# Designing a minibinder for a DUF4138 domain-containing protein

The target is a DUF4138 domain-containing protein from Flavobacteriaceae.

Target sequence: MLKSSFERIKTKRKKGIKIQLQKMVYNTSEVYLVIEIKNRSGIDFEIDYLNVYRTNGNNKRKASYQRLGQEVIYKHKTPETIVNGRSQRFIYVLPKFVLGDNEKLVLELKETNGSRKIIL

Starting binder sequence: SEEFSSKEDKKEFKSILAALAKRLNKILGGNITKEKAEKIAEKMLKQGYSATDIIIAFLELLELAEKLKQ

Folding the sequences together gives this model.
């Protein structure tokens, strides 16, 4: 049974930052990811990168662990900074892919000139 | 002000909008042309919505339309 598009798919909170994958919509040859980032950390969050990966699980210590970066073909004005107390919702468009039975979609958000890294 | 930072950014927006409009038309059986979708998007841009907000709105309509079709 396909997951409803109105349900939250994945959420991660770390050090006052919440990143959420809210929707994953397939359309012909593309995949649309609706992503929201909320900053309640007390300081502004300057985005270095937000990358999308396919992994063969979430155990990085396994010798068989692999992480394959996914190309983002369109992103409209991805925020450069999430001001403290604010949230931003935006879209990543990727070439269509099909997750294998043991594959997971992973988003990695990294702060510029800082130590904050959030993996969803 | 400039919502799009490049010609490629605007072209990608229009391409996405056209694809979503086509899919909506197929599901709902209406006359949702590329031109009508662009007119709606243009109106929403003037109202202060970002291109991202517009795409999300069309995605939500598409998902709702698919749910109602079931």
């Amino acid at each position: 049974m396909l997951k409803s598009s109105f349900e939250r798919i994945k959420t991660k909170r770390k050090k006052g930052i919440k990143i959420q994958l809210q929707k994953m919509v397939y359309n012909t040859s593309e995949v649309y990811l609706v992503i929201e980032i909320k900053n309640r950390s007390g300081i502004d969050f300057e985005i270095d990168y937000l990358n999308v990966y396919r992994t063969n699980g979430n155990n990085k210590r396994k010798a068989s662990y692999q992480r394959l970066g996914q190309e983002v073909i369109y992103k409209h004005k991805t925020p450069e900074t999430i001001v403290n107390g604010r949230s931003q919702r935006f879209i990543y468009v990727l070439p269509k892919f099909v997750l294998g039975d043991n594959e997971k979609l992973v988003l990695e958000l990294k702060e510029t000139n800082g130590s904050r890294k959030i993996i969803l | 002000s400039e919502e799009f930072s490049s010609k490629e950014d605007k072209k990608e927006f229009k391409s996405i909008l056209a694809a979503l409009a086509k899919r909506l038309n197929k599901i709902l059986g209406g006359n949702i042309t590329k031109e009508k979708a662009e007119k709606i998007a243009e109106k929403m841009l003037k109202q202060g919505y970002s291109a991202t907000d517009i795409i999300i709105a069309f995605l939500e309509l598409l998902e709702l339309a698919e749910k109602l079709k079931q």

All structures and outcomes here are computed predictions, and none has been tested experimentally.

## Helix 1 and the start of helix 3

Problem 1. What happens when the binder's helix 1 takes the mutation Ala19Arg?

Solution. Predicted affinity increases greatly, and this design becomes the parent sequence. Alanine only grazes the target's Asn27, whereas arginine reaches target Glu30, lying against it and forming a salt bridge. This pairing of opposite charges probably outweighs the loss of a salt bridge between binder Glu60 and target Arg89.

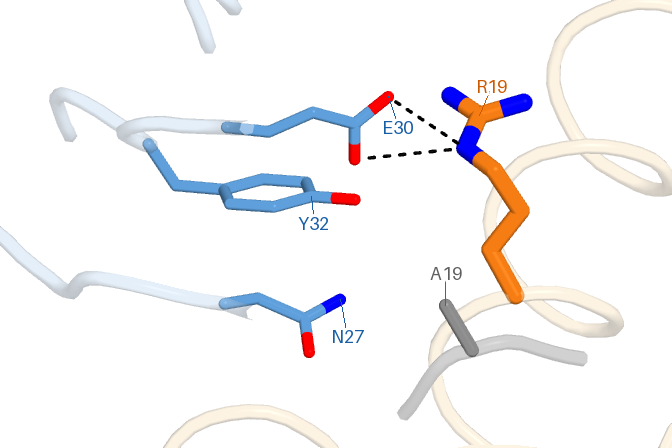
Ala19Arg, with the old side chain in gray, the new one in orange, and target Asn27, Glu30 and Tyr32 in blue. Only one of the repeated predictions is pictured each time, with dashes for its possible hydrogen bonds; the text follows the consensus of the predictions, so the two can differ.

Problem 2. How does the binder fare with Asp9Glu in helix 1 and Ile56Val in helix 3?

Solution. The calculation favors the pair, and both mutations are carried forward. The longer acid at position 9 exchanges a hydrogen bond to target His76 for a salt bridge with target Lys77. Valine keeps isoleucine's contacts with target Val34 and Arg89 but no longer reaches Ile91. Either mutation, or both, could account for the gain.

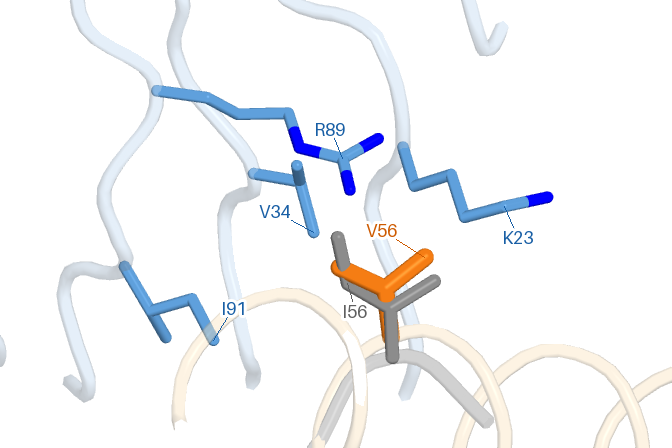
Ile56Val with target Lys23, Val34, Arg89 and Ile91.

Problem 3. What does Glu9Phe do in helix 1?

Solution. It is predicted to diminish binding, so Glu9 stays. The ring rests against target His76 and Lys77 but cannot form glutamate's salt bridge, and binder Glu3 loses a backbone hydrogen bond to the same lysine. Charge pairing seems more useful here than added nonpolar surface.

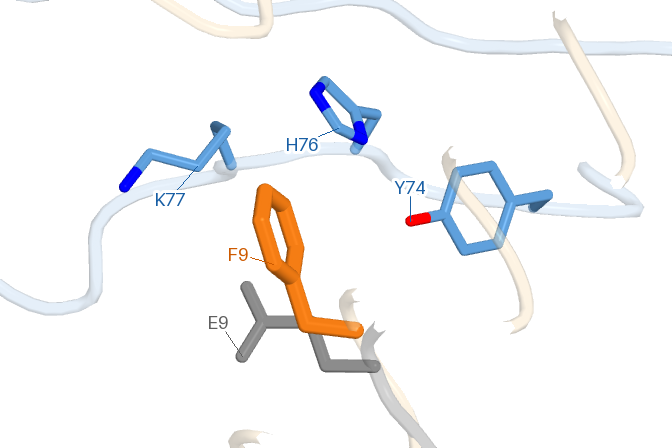
Glu9Phe with target Tyr74, His76 and Lys77.

Problem 4. How does Phe13Thr, also in helix 1, compare with the parent sequence?

Solution. It is inferior by the score and is dropped. Phenylalanine lightly brushes target Tyr74 and His76, while threonine brushes only His76. The ring may fill space at the interface or support the binder's own fold, but such faint contacts do not settle the cause.

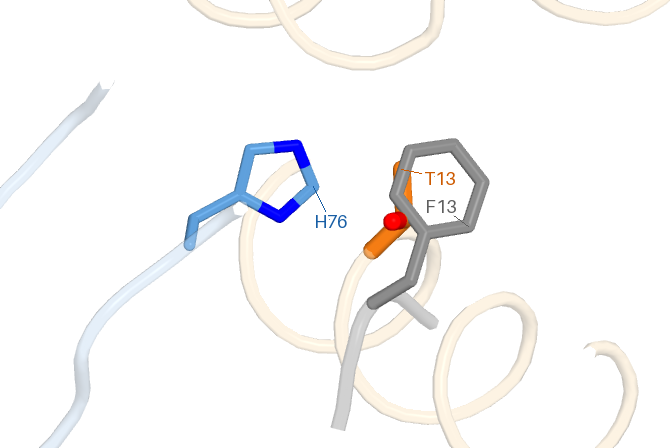
Phe13Thr with target His76.

Problem 5. What follows from Arg19Ile in helix 1?

Solution. Predicted affinity decreases sharply, and the parent sequence stands. Isoleucine only skims target Asn27, Glu30 and Tyr32, giving up the salt bridge to Glu30. Among other rearrangements, binder Glu9 loses its bridge to target Lys77, while binder Glu3 and Phe4 gain contact with target His76. A branched hydrocarbon probably offers little to the polar groups near position 19.

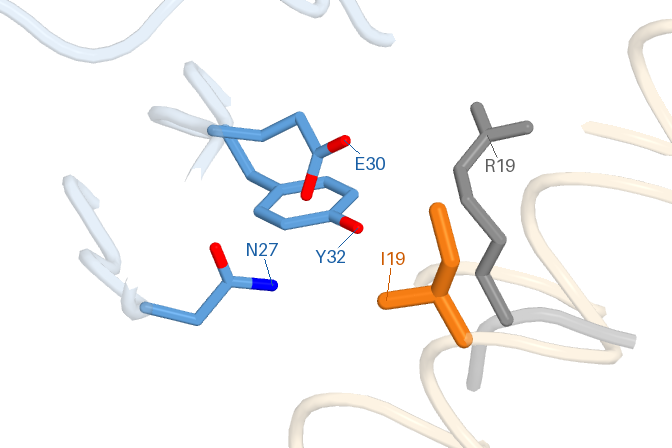
Arg19Ile with target Asn27, Glu30 and Tyr32.

Problem 6. And what of Arg19Ser at the same site?

Solution. Predicted affinity is essentially unchanged, and Arg19 is retained. Serine replaces the salt bridge to target Glu30 with a hydrogen bond to target Asn27, which in turn loses contact with binder Arg23. This suggests that position 19 needs a well-placed polar interaction, though not necessarily a charge.

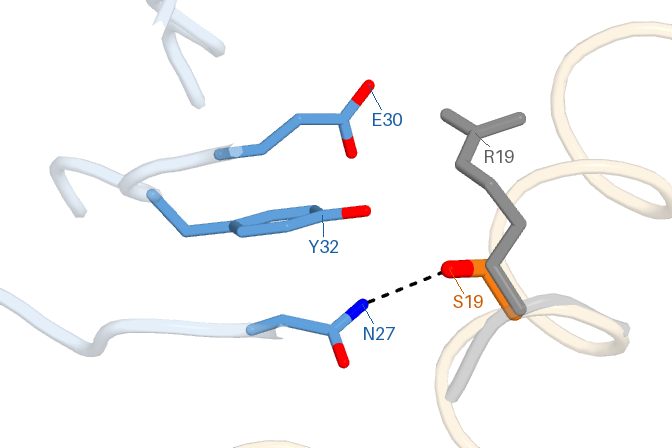
Arg19Ser with target Asn27, Glu30 and Tyr32.

## Helix 3 and the N-terminal loop

Problem 7. What is the effect of combining Glu9Asp in helix 1 with Val56Phe in helix 3?

Solution. The pair is strongly disfavored by the calculation, and neither mutation is kept. The shorter aspartate loses the salt bridge to target Lys77. Phenylalanine adds target Lys23 to valine's partners, Val34 and Arg89, but binder Thr52 and Ile55 lose contact with target Arg89 and His76, respectively. The bulky ring may unseat helix 3, although its effect cannot be separated from that of Glu9Asp.

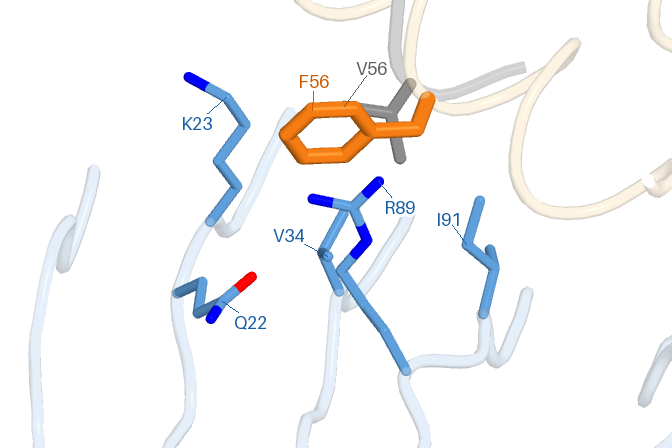
Val56Phe with target Gln22, Lys23, Val34, Arg89 and Ile91.

Problem 8. How do the neighboring helix 3 mutations Leu59Ile and Glu60Asp perform together?

Solution. They are predicted to destabilize the complex substantially and are discarded. Position 59 still meets target Val25 and Tyr32, and position 60 still forms a salt bridge with target Lys23. Farther away, binder Glu9 loses its bridge to target Lys77 and binder Phe4 meets target His76. The local contacts explain little, though both new residues generally favor helices less than those they replace.

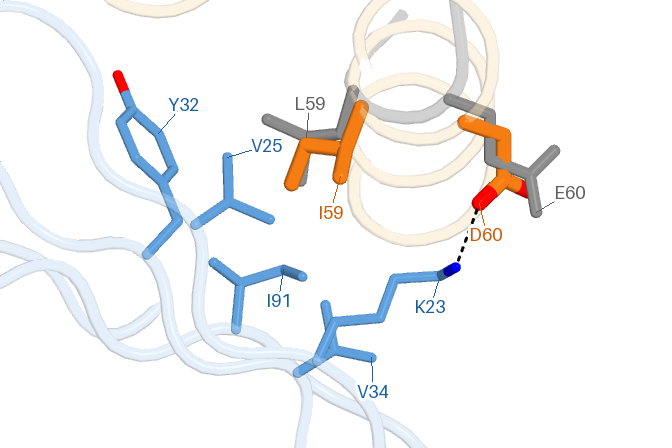
Leu59Ile and Glu60Asp with target Lys23, Val25, Tyr32, Val34 and Ile91.

Problem 9. What does Glu3Ser do in the binder's N-terminal loop?

Solution. It is predicted to diminish binding greatly, so Glu3 remains. Both residues make a backbone hydrogen bond to target Lys77, and the contact that disappears is a distant salt bridge between binder Glu60 and target Lys23. Negative charge near Lys77 may matter, but the contacts give no clear explanation.

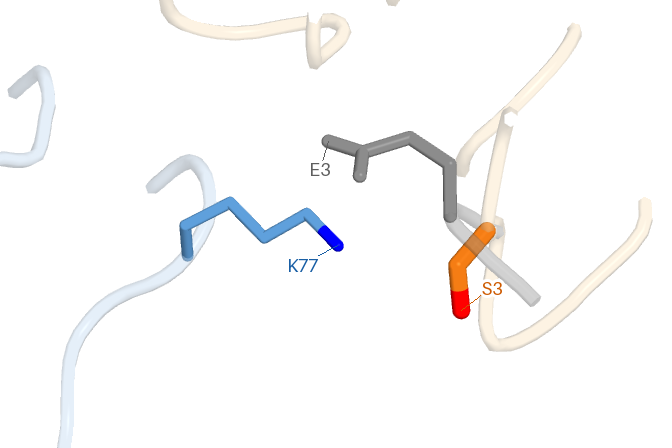
Glu3Ser with target Lys77.

Problem 10. How does the complex respond to Leu59Tyr in helix 3?

Solution. The design is far inferior by the score and is set aside. Leucine nestles against target Val25 and Tyr32; tyrosine instead meets target Tyr32 and Val93, and the binder shifts position. Helix 1 changes partners too: binder Ile16 trades target Tyr32 for His76, and binder Glu9 loses its salt bridge. The larger side chain apparently cannot fit where leucine does.

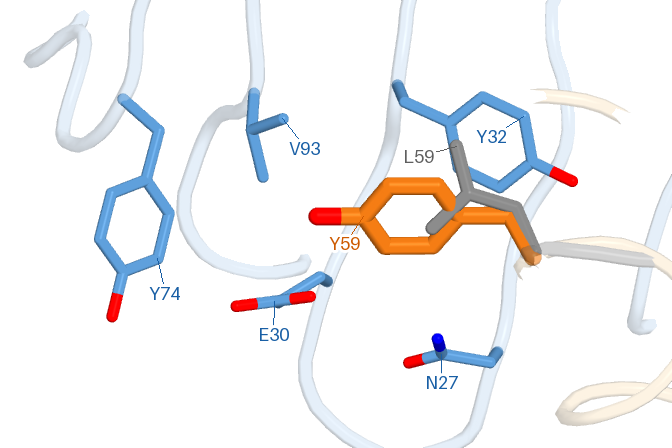
Leu59Tyr, with the old binder superimposed on the new pose, beside target Asn27, Glu30, Tyr32, Tyr74 and Val93.

## Where both helices meet the target's strands

Problem 11. What results from Arg19Tyr in helix 1?

Solution. The calculation strongly disfavors it, and Arg19 stays. The mutant cannot be placed reliably on the target, so it is unclear what, if anything, replaces the salt bridge to target Glu30. Perhaps the rigid ring cannot position its hydroxyl for a polar contact as serine can.

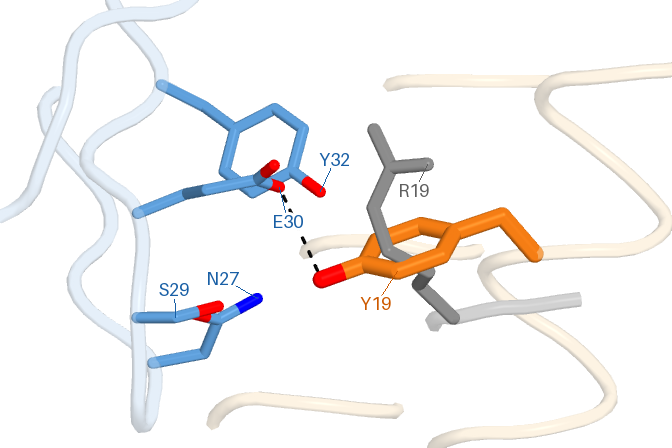
Arg19Tyr with target Asn27, Ser29, Glu30 and Tyr32.

Problem 12. How does Val56Gln in helix 3 fare?

Solution. Predicted affinity decreases steeply, so Val56 is kept. Glutamine hydrogen-bonds to target Arg89 but gives up valine's packing against Val34 and Arg89. Binder Glu9 also loses its salt bridge, and binder Leu20 and Ile55 part from target Asn27 and His76, respectively. A hydrogen bond seems a poor exchange for a compact nonpolar fit here.

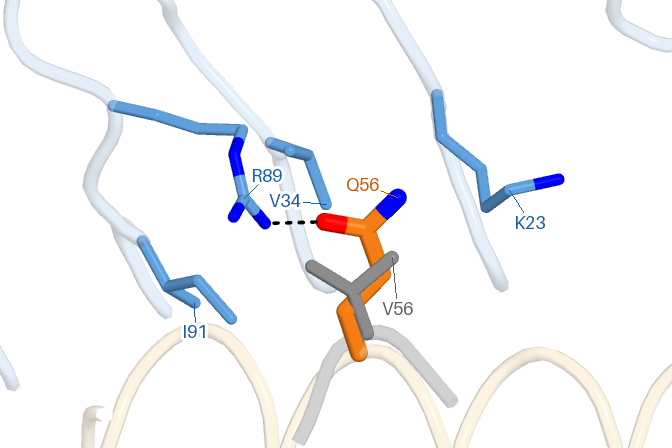
Val56Gln with target Lys23, Val34, Arg89 and Ile91.

Problem 13. What happens when Ile55Val shortens a helix 3 side chain by one carbon?

Solution. The mutation is predicted to destabilize the complex greatly and is not adopted. Isoleucine spans target His76 and Ile91, whereas valine reaches only Ile91. The extra carbon probably fills the space needed to engage both.

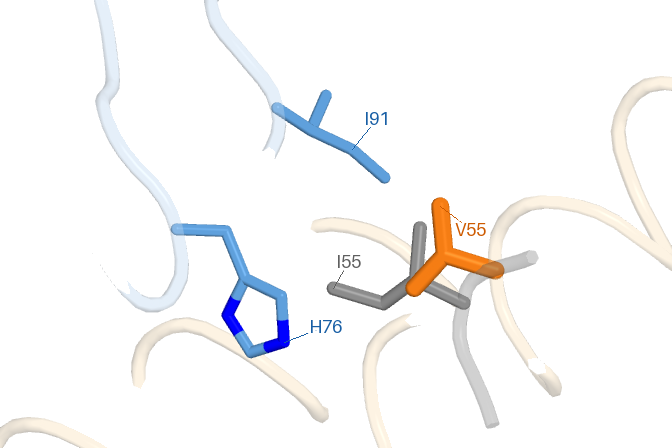
Ile55Val with target His76 and Ile91.

Problem 14. How does Leu20Tyr in helix 1 compare with the parent sequence?

Solution. It is far inferior by the score, and Leu20 remains. Leucine lies against target Asn27 and Tyr32, but the tyrosine design yields no trustworthy arrangement of the complex. Crowding by the larger ring is plausible, though there are no reliable contacts to confirm it.

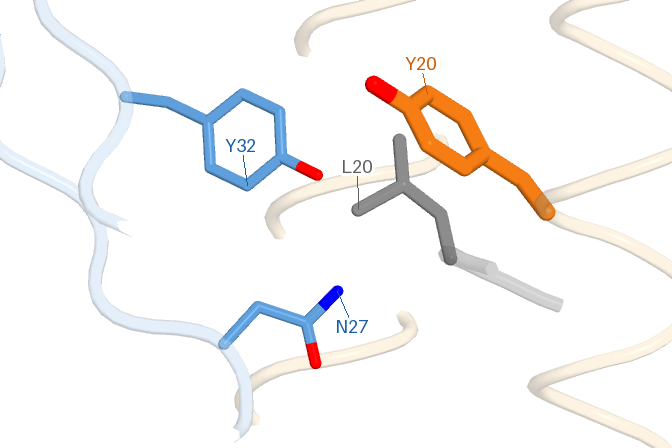
Leu20Tyr with target Asn27 and Tyr32.

## Helix 3 beside target His76 and Lys23

Problem 15. What does Ala51Ser do near the start of helix 3?

Solution. It is predicted to boost binding and joins the parent sequence. Alanine makes only glancing contact with target His76, while serine forms a hydrogen bond to it. Binder Glu63 also gains contact with target Lys23. The hydroxyl likely helps by supplying a polar partner with little added bulk.

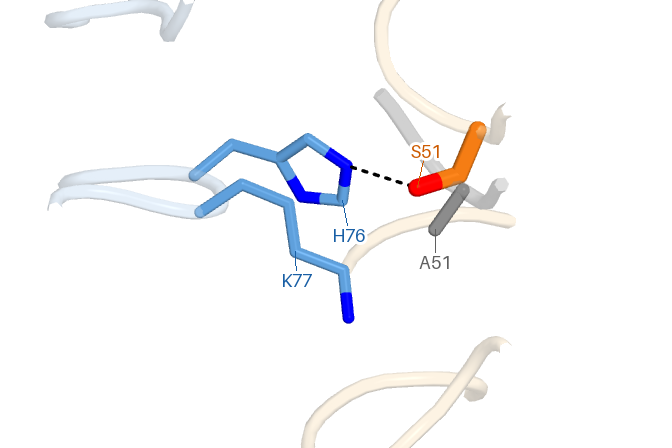
Ala51Ser with target His76 and Lys77.

Problem 16. What is the effect of Glu60Ile, farther along helix 3?

Solution. The calculation rates it about level with the parent sequence, which keeps Glu60. In this parent, glutamate leans on target Lys23 without a salt bridge, and isoleucine does likewise. The charge appears dispensable, perhaps because binder Glu63 already pairs with that lysine.

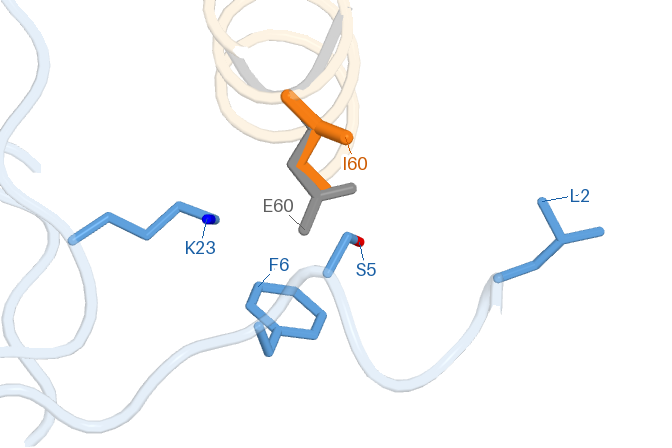
Glu60Ile with target Leu2, Ser5, Phe6 and Lys23.

## The whole interface

The best design is that of Problem 15. It carries Asp9Glu, Ala19Arg, Ala51Ser and Ile56Val, is far superior to the starting binder by the score, and has a confidently predicted interface.

Final binder sequence: SEEFSSKEEKKEFKSILARLAKRLNKILGGNITKEKAEKIAEKMLKQGYSSTDIIVAFLELLELAEKLKQ

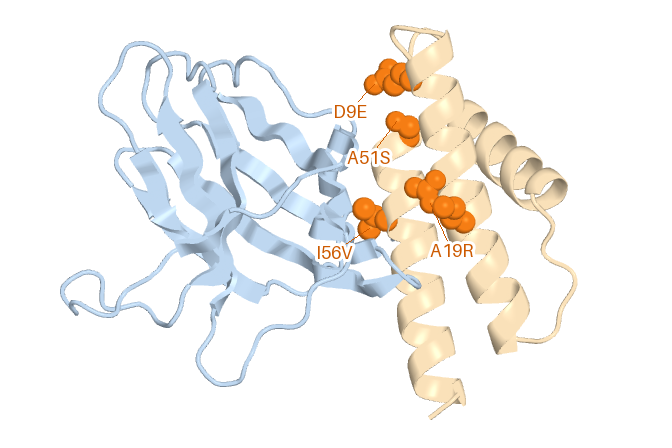
The final complex, with the target in pale blue, the binder in pale orange, and side chains that differ from the start as orange spheres.

Against this target, the predictions favor closely fitted aliphatic side chains across the strands. Binder Leu20 sits on target Asn27 and Tyr32, binder Ile55 on target His76 and Ile91, binder Val56 on target Val34 and Arg89, and binder Leu59 on target Val25 and Tyr32.

Around this core, they favor specific polar partners: arginine at binder position 19 for target Glu30 (or serine for target Asn27), glutamate at 9 for target Lys77, and serine at 51 for target His76. They also favor keeping binder Glu3 and Phe13, for less clear reasons, while position 60 accepts either glutamate or isoleucine.

The predictions argue against tyrosine at binder positions 19, 20 and 59, nonpolar replacements at 9 and 19, glutamine at 56, and shortening Ile55. Phenylalanine at 56, isoleucine at 59 and aspartate at 9 or 60 also deserve caution, though the evidence against them comes only from paired mutations.